Designing a minibinder for an SH3b domain-containing protein

A phenylalanine, set between an arginine and a proline in a loop, marked the site studied on this target, an SH3b domain-containing protein from Synechococcus lacustris. Every structure and binding verdict here was computed, and none was measured.

Target sequence: MALVLLFFYPHSIWLPSLLGSPANVCNADFQVSLRVGPNQRFPVITTLPNGTPLQLIRRQFNQLGQEWSLVNAGGAEGFIPSGPVCS

Starting binder: GDFKRYKFRMRVPEGDEEKWYRFHLVIDEEEGEAYAWASEEDKPSLYVPDDIEAKYNPDEDTVDITIFGNTYRVDLRKLQ

In the starting model, binder Y35 and W37, on the third strand, lay against that phenylalanine, target F42. The binder loop that followed ran along target F61 to Q63. Each variant was compared with the parent sequence, meaning the best design up to that point.

1. Introducing W37→Y/D50→S/I52→Y was predicted to leave binding about the same. Binder Y37 kept tryptophan's contacts with target G37, P38, F42 and F79, but not V36. S50 hydrogen-bonded to target Q63 but gave up aspartate's bond to N39, and position 52 still only grazed target R41. The pose shifted and two backbone bonds to target F61 disappeared, so the contacts did not explain the tie.

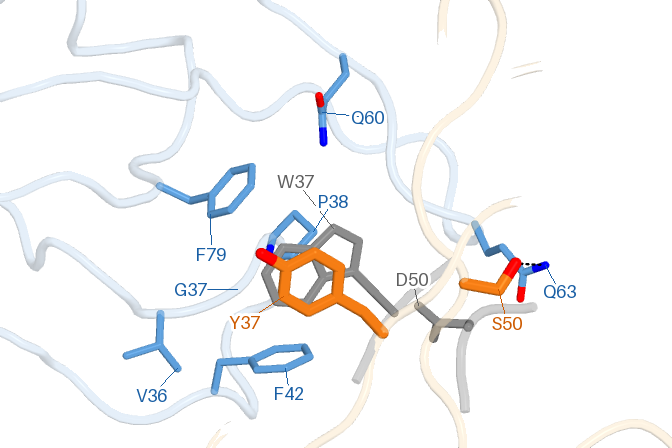
W37→Y and D50→S near target P38, F42, Q63 and F79, with old side chains gray, new ones orange and target residues blue. These views use one predicted model apiece and draw its polar contacts as dashes; some don't hold up in repeat predictions, and the text doesn't count them.

2. Within the binder, the F3→Y/I52→A change decreased predicted affinity. Loop residue F3 had rested on target V36 and I45, a hydrophobic patch, while I52 had hardly reached target R41. The variant had no reliable pose from which to read new contacts.

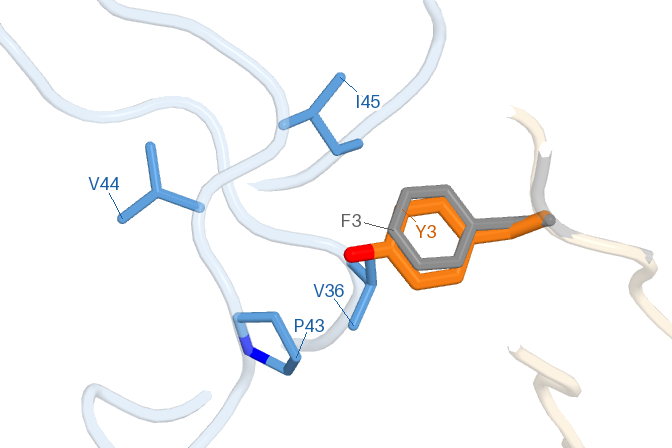
F3→Y, laid onto the parent's pose, near target V36, P43 and I45.

3. With F3→Y/I52→V, the parent sequence was roughly matched as a predicted binder. Y3 touched target V36 but not I45, and the backbone of V52 hydrogen-bonded to target R41. Only position 52 differed from variant 2, so valine served better than alanine here, perhaps by steadying the loop.

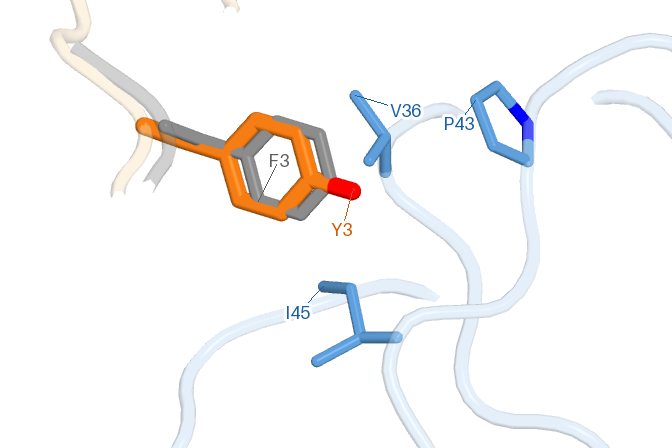
F3→Y near target V36, P43 and I45.

4. Introducing K7→R/Y47→L/P49→L raised predicted binding, and this variant became the parent sequence. Position 7, on the first strand, had no lasting target contact either way. L47 lost tyrosine's packing on target P38 and N62, but binder V48 now met target P38 and Q60, and L49 lay against target Q63. A backbone bond to target F61 moved from binder S45 to L46. Removing proline may have let the loop settle differently, though no swap was tested alone.

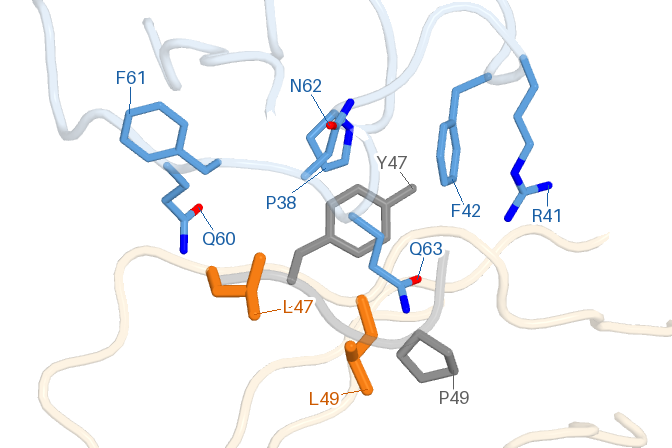
Y47→L and P49→L near target P38, F61, N62 and Q63.

5. The A36→L/L47→K change decreased the binder's computed affinity. Strand position 36 remained at the fringe of target R41 and F42, while K47 gained contact with target N62. However, the pose moved, breaking hydrogen bonds from binder L46, D50 and I52 to target F61, N62 and R41, respectively. Those losses probably outweighed the gain.

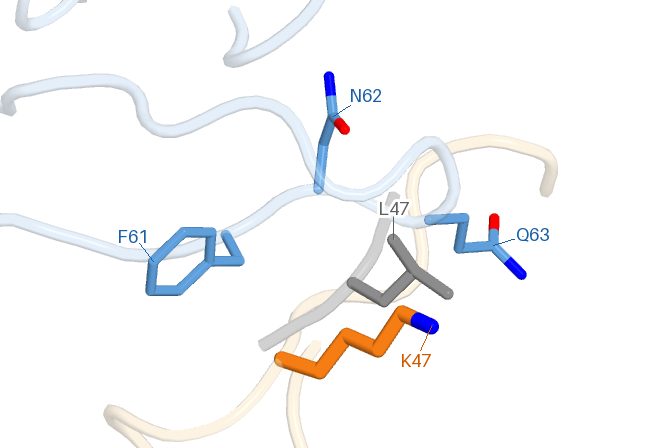
L47→K near target F61, N62 and Q63.

6. Against F3→H/D50→S, the parent sequence remained the better predicted binder. F3 had covered target V36 and P43, and D50 had hydrogen-bonded to target N39 and N62. No dependable pose emerged. Histidine is more polar than phenylalanine and serine is shorter than aspartate, so either could have fitted less well.

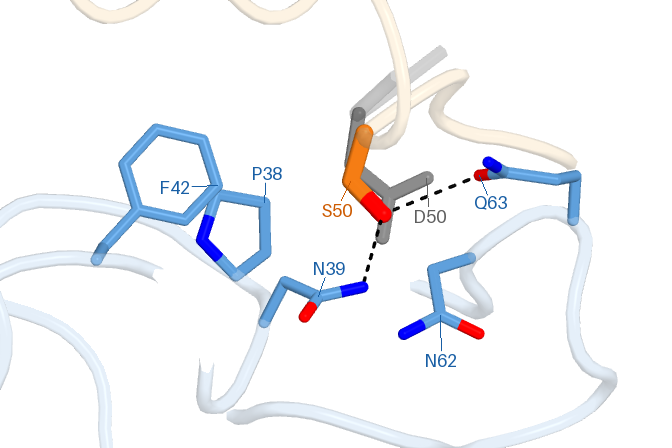
D50→S near target N39, F42, N62 and Q63.

7. Introducing Y35→F/W37→Y lowered predicted binding. Binder F35 still met target F42 and P43, and Y37 added target G37 to tryptophan's contacts with P38, F42 and F79. The cost may have arisen in the binder loop, where V48 left target P38 and Q60 and the backbone bond to target F61 slipped back to S45.

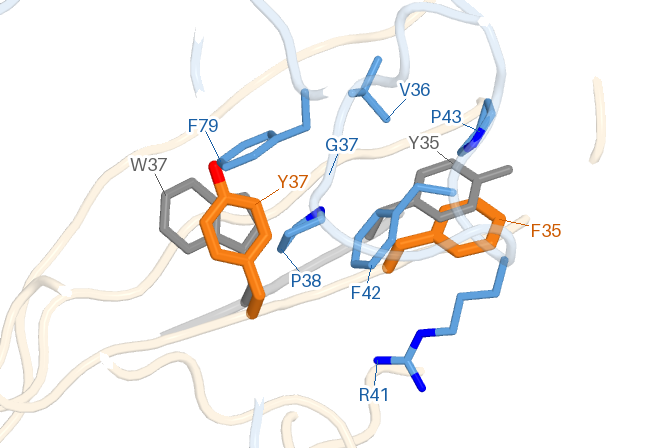
Y35→F and W37→Y near target P38, F42, P43 and F79.

8. The L46→R/L47→I/I52→E change sharply decreased predicted affinity and left no trustworthy pose. In the parent, binder L46 and I52 had bonded through their backbones to target F61 and R41, while L47 made only glancing contact. Two new charges and a β-branched residue may have disturbed the loop's shape.

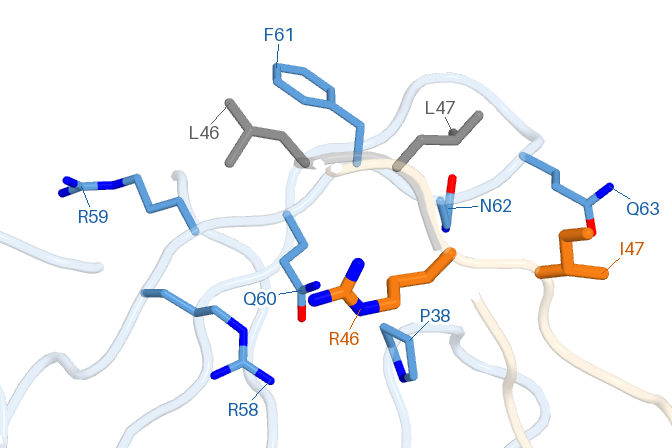
L46→R and L47→I, laid onto the parent's pose, near target R59, Q60 and F61.

9. With Y35→V/D50→V, the parent sequence was about equalled in predicted binding. Binder V35 still reached target F42 and P43. V50 could not form aspartate's side-chain hydrogen bonds, but it kept the backbone bonds to target R41 and Q63 and nestled among P38, N39, F42, N62, Q63 and L64. Nonpolar packing apparently could stand in for polar bonding here.

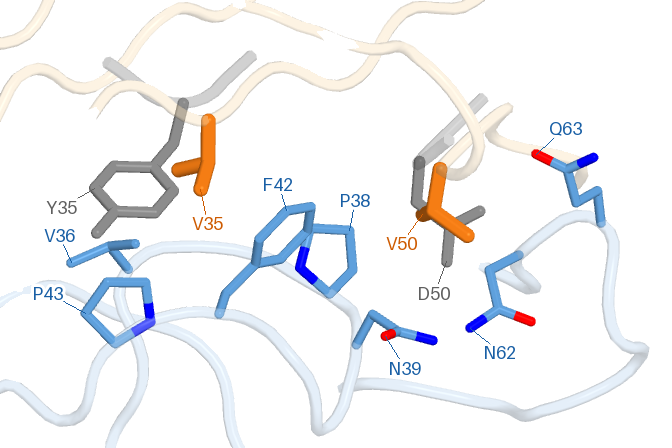
Y35→V and D50→V near target N39, F42, P43 and N62.

10. Introducing S45→D/L47→F left predicted binding essentially intact. Binder D45 only brushed target R58, R59 and Q60, forming no salt bridge despite its negative charge. F47 leaned on target F61 without evident benefit, suggesting that these loop side chains were peripheral.

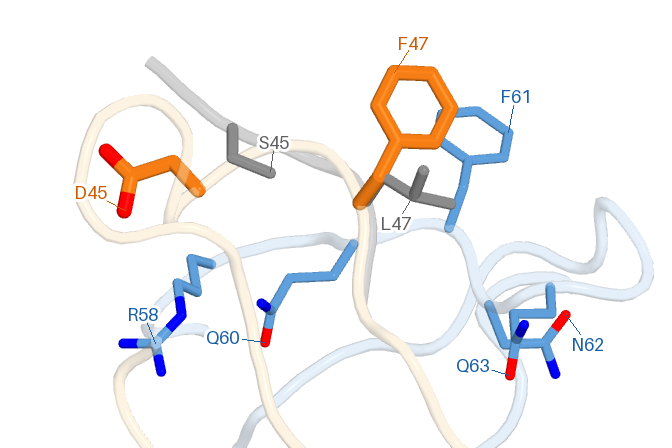
S45→D and L47→F near target R58, Q60 and F61.

11. Within the binder, F3→Y/D50→N decreased modelled affinity, and no pose could be trusted. The swaps added a hydroxyl to the ring facing target V36 and P43 and neutralized the side chain bonded to target N39 and N62. Tyrosine at 3 and an uncharged residue at 50 had each appeared in ties, so neither was clearly responsible.

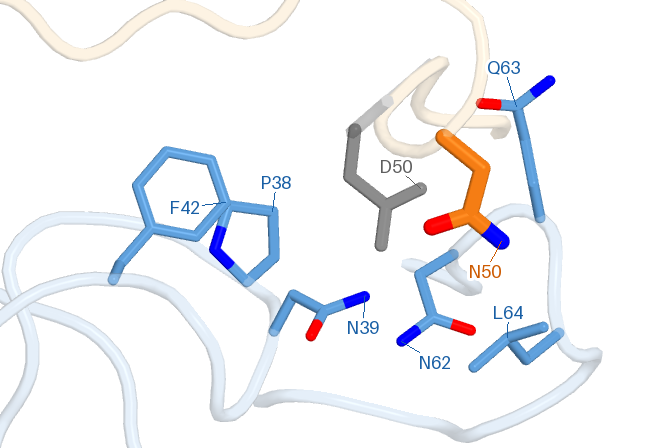
D50→N, laid onto the parent's pose, near target N39, F42 and N62.

12. The parent sequence was predicted to bind better than F3→A/I52→L. Binder A3 no longer reached target V36 and P43, and D50 lost contact with target F42. L52 kept its backbone bond to target R41, leaving the missing phenyl ring as the likelier cause.

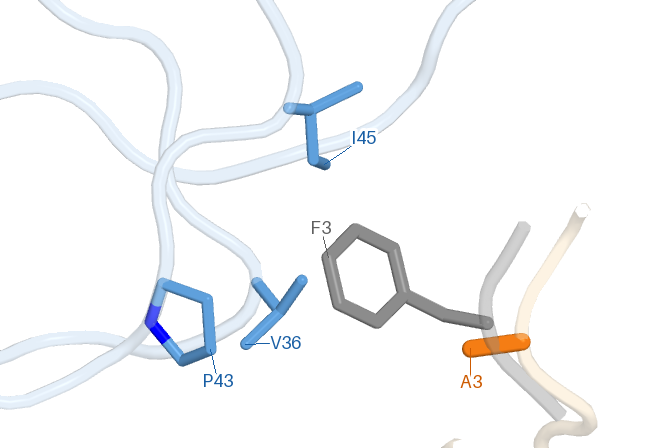
F3→A near target V36, P43 and I45.

13. Introducing Y35→W/W37→Y greatly raised predicted binding, giving a new parent sequence. Binder W35 lay on target F42 and P43, as tyrosine had, and Y37 touched target G37, P38, F42 and F79. Only position 35 differed from variant 7, so alongside Y37, tryptophan was far preferable to phenylalanine. Its broad indole may have covered the target's aromatic and proline rings more fully, though its partners were unchanged.

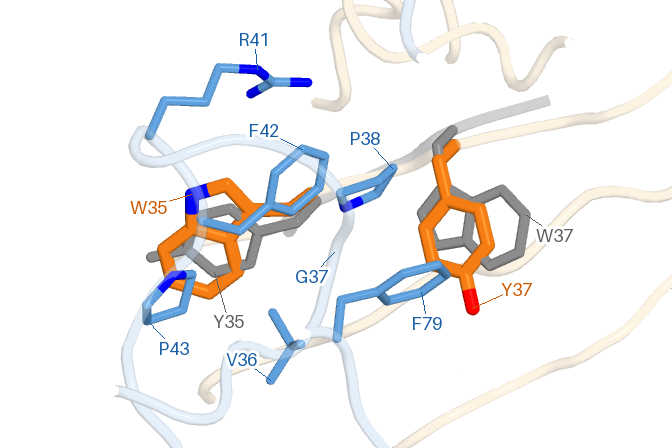
Y35→W and W37→Y near target P38, F42, P43 and F79.

14. The V26→Q/Y37→V change greatly decreased predicted affinity. On the binder's second strand, Q26 stayed against target V36 and added a hydrogen bond to its backbone. V37 retained target F42 and F79 but lost G37 and P38, and binder V48 and D50 parted from target N62. Valine was probably too short to replace the ring, although glutamine may also have contributed.

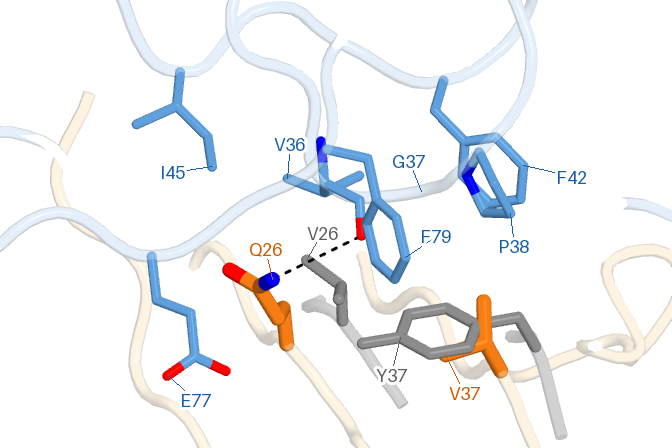
V26→Q and Y37→V near target V36, G37, P38 and F79.

15. Against Y37→A/L49→A, the parent sequence was by far the better predicted binder. The variant had no credible pose. Trimming both side chains to methyl groups presumably removed Y37's packing around target P38 and F79 and L49's against target Q63.

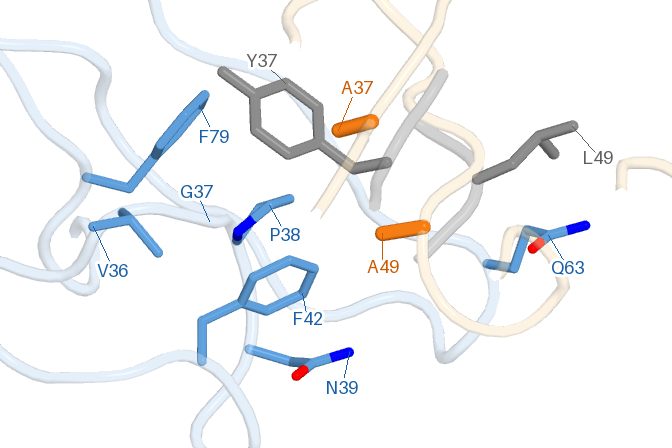
Y37→A and L49→A near target P38, F42, Q63 and F79.

16. Introducing P13→K/D51→E raised predicted binding, and both swaps were carried forward. Position 13, on the first strand, made no persistent target contact before or after. The longer E51 traded aspartate's side-chain hydrogen bond to target Q63 for packing, while keeping its backbone bond. Binder D50 lost its bond to target N62, so the contacts offered no clear reason for the gain.

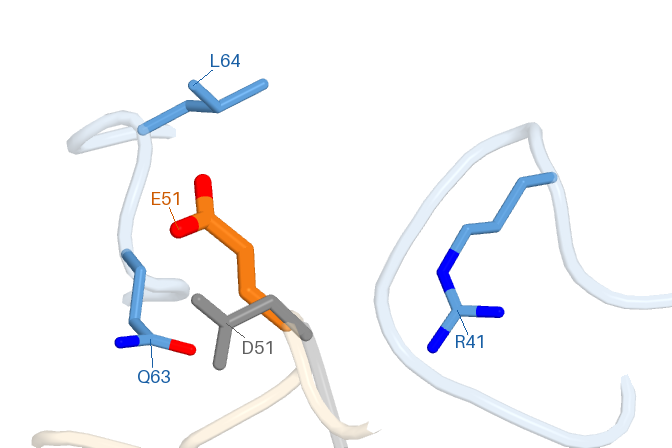
D51→E near target R41, Q63 and L64.

17. Within the binder, V26→A/L46→S increased predicted affinity, and the variant became the parent sequence. A26 still touched target V36. S46 gave up leucine's packing on target F61 but preserved the backbone bond. Binder G1 gained a backbone bond to target V44 and D50 reached target P38, although Y37 left target F42. Smaller side chains may have allowed a closer fit.

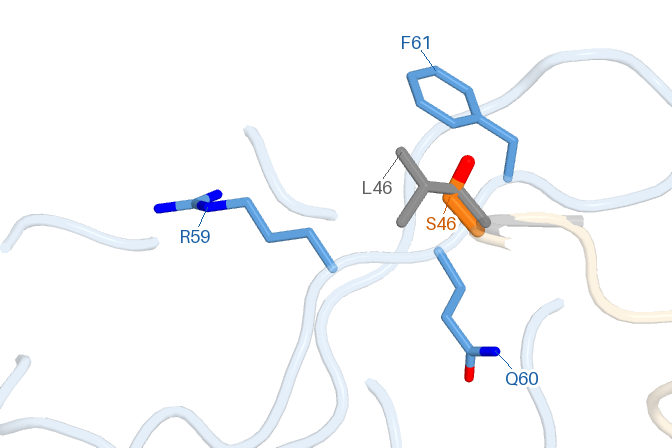
L46→S near target R59, Q60 and F61.

18. With D50→K/E51→Q, the parent sequence remained much the stronger predicted binder. K50 lost aspartate's contacts with target P38, N39, R41, F42 and N62, holding only Q63 and L64, while Q51 hydrogen-bonded to target Q63. The pose shifted, and backbone bonds to target V44 and F61 broke. A long, positive side chain probably suited this enclosed spot near target R41 poorly.

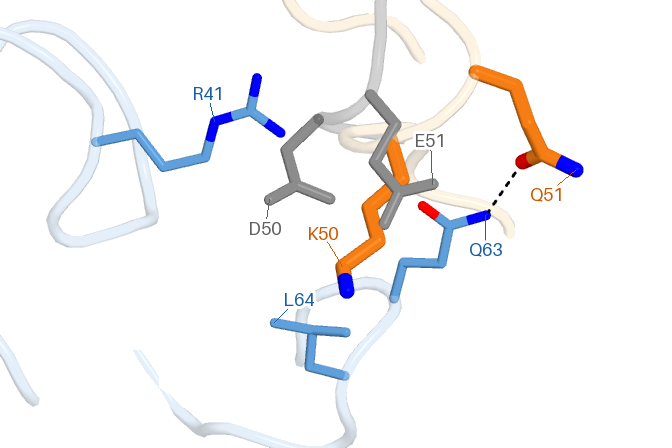
D50→K and E51→Q near target R41, Q63 and L64, with the parent laid onto the new pose.

19. Introducing R5→G/A26→P strongly lowered predicted binding. Binder R5 had hydrogen-bonded to the backbone of target E77, which G5 did not replace. P26 still touched target V36, but binder G1 lost its bond to target V44. Glycine and proline both tend to destabilize strands, so either may have weakened the binder's sheet.

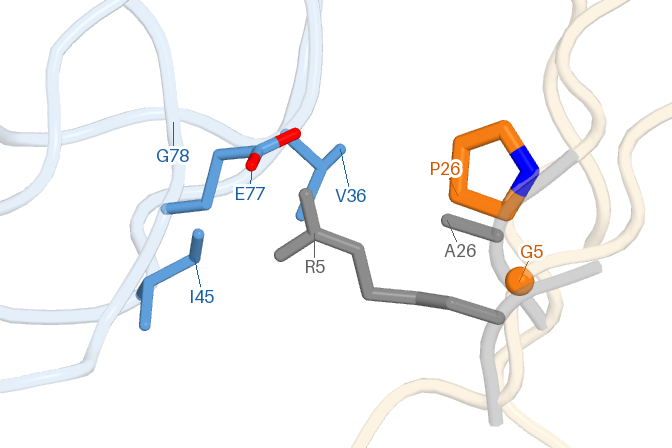
R5→G and A26→P near target V36, I45 and E77.

The best design was variant 17, which also carried the swaps of variants 4, 13 and 16. It had a confidently modelled interface and was predicted to bind far better than the starting design.

Final binder: GDFKRYRFRMRVKEGDEEKWYRFHLAIDEEEGEAWAYASEEDKPSSLVLDEIEAKYNPDEDTVDITIFGNTYRVDLRKLQ

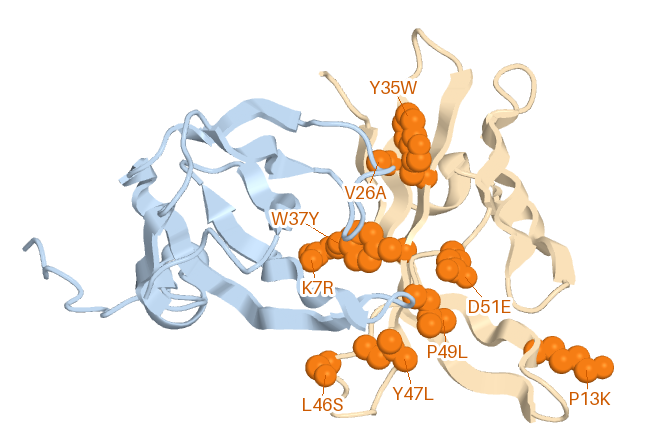
The final complex, with the target pale blue, the binder pale orange and side chains changed from the start as orange spheres.

For this target, the predictions favored three aromatic binder residues: F3 on target V36, P43 and I45, W35 on target F42 and P43, and Y37 on target G37, P38 and F79. Alanine sufficed at binder position 26, and the best design retained R5 for its bond to target E77.

They also favored a binder loop that bonded through its backbone to target F61, R41 and Q63, with a small S46, nonpolar V48 and L49, and E51 against target Q63. Position 50 suited a compact residue, aspartate or possibly valine. Although the swaps were always tested in combination, the predictions argued against small side chains at binder positions 3 and 37, lysine at 50, and glycine or proline at strand positions 5 and 26.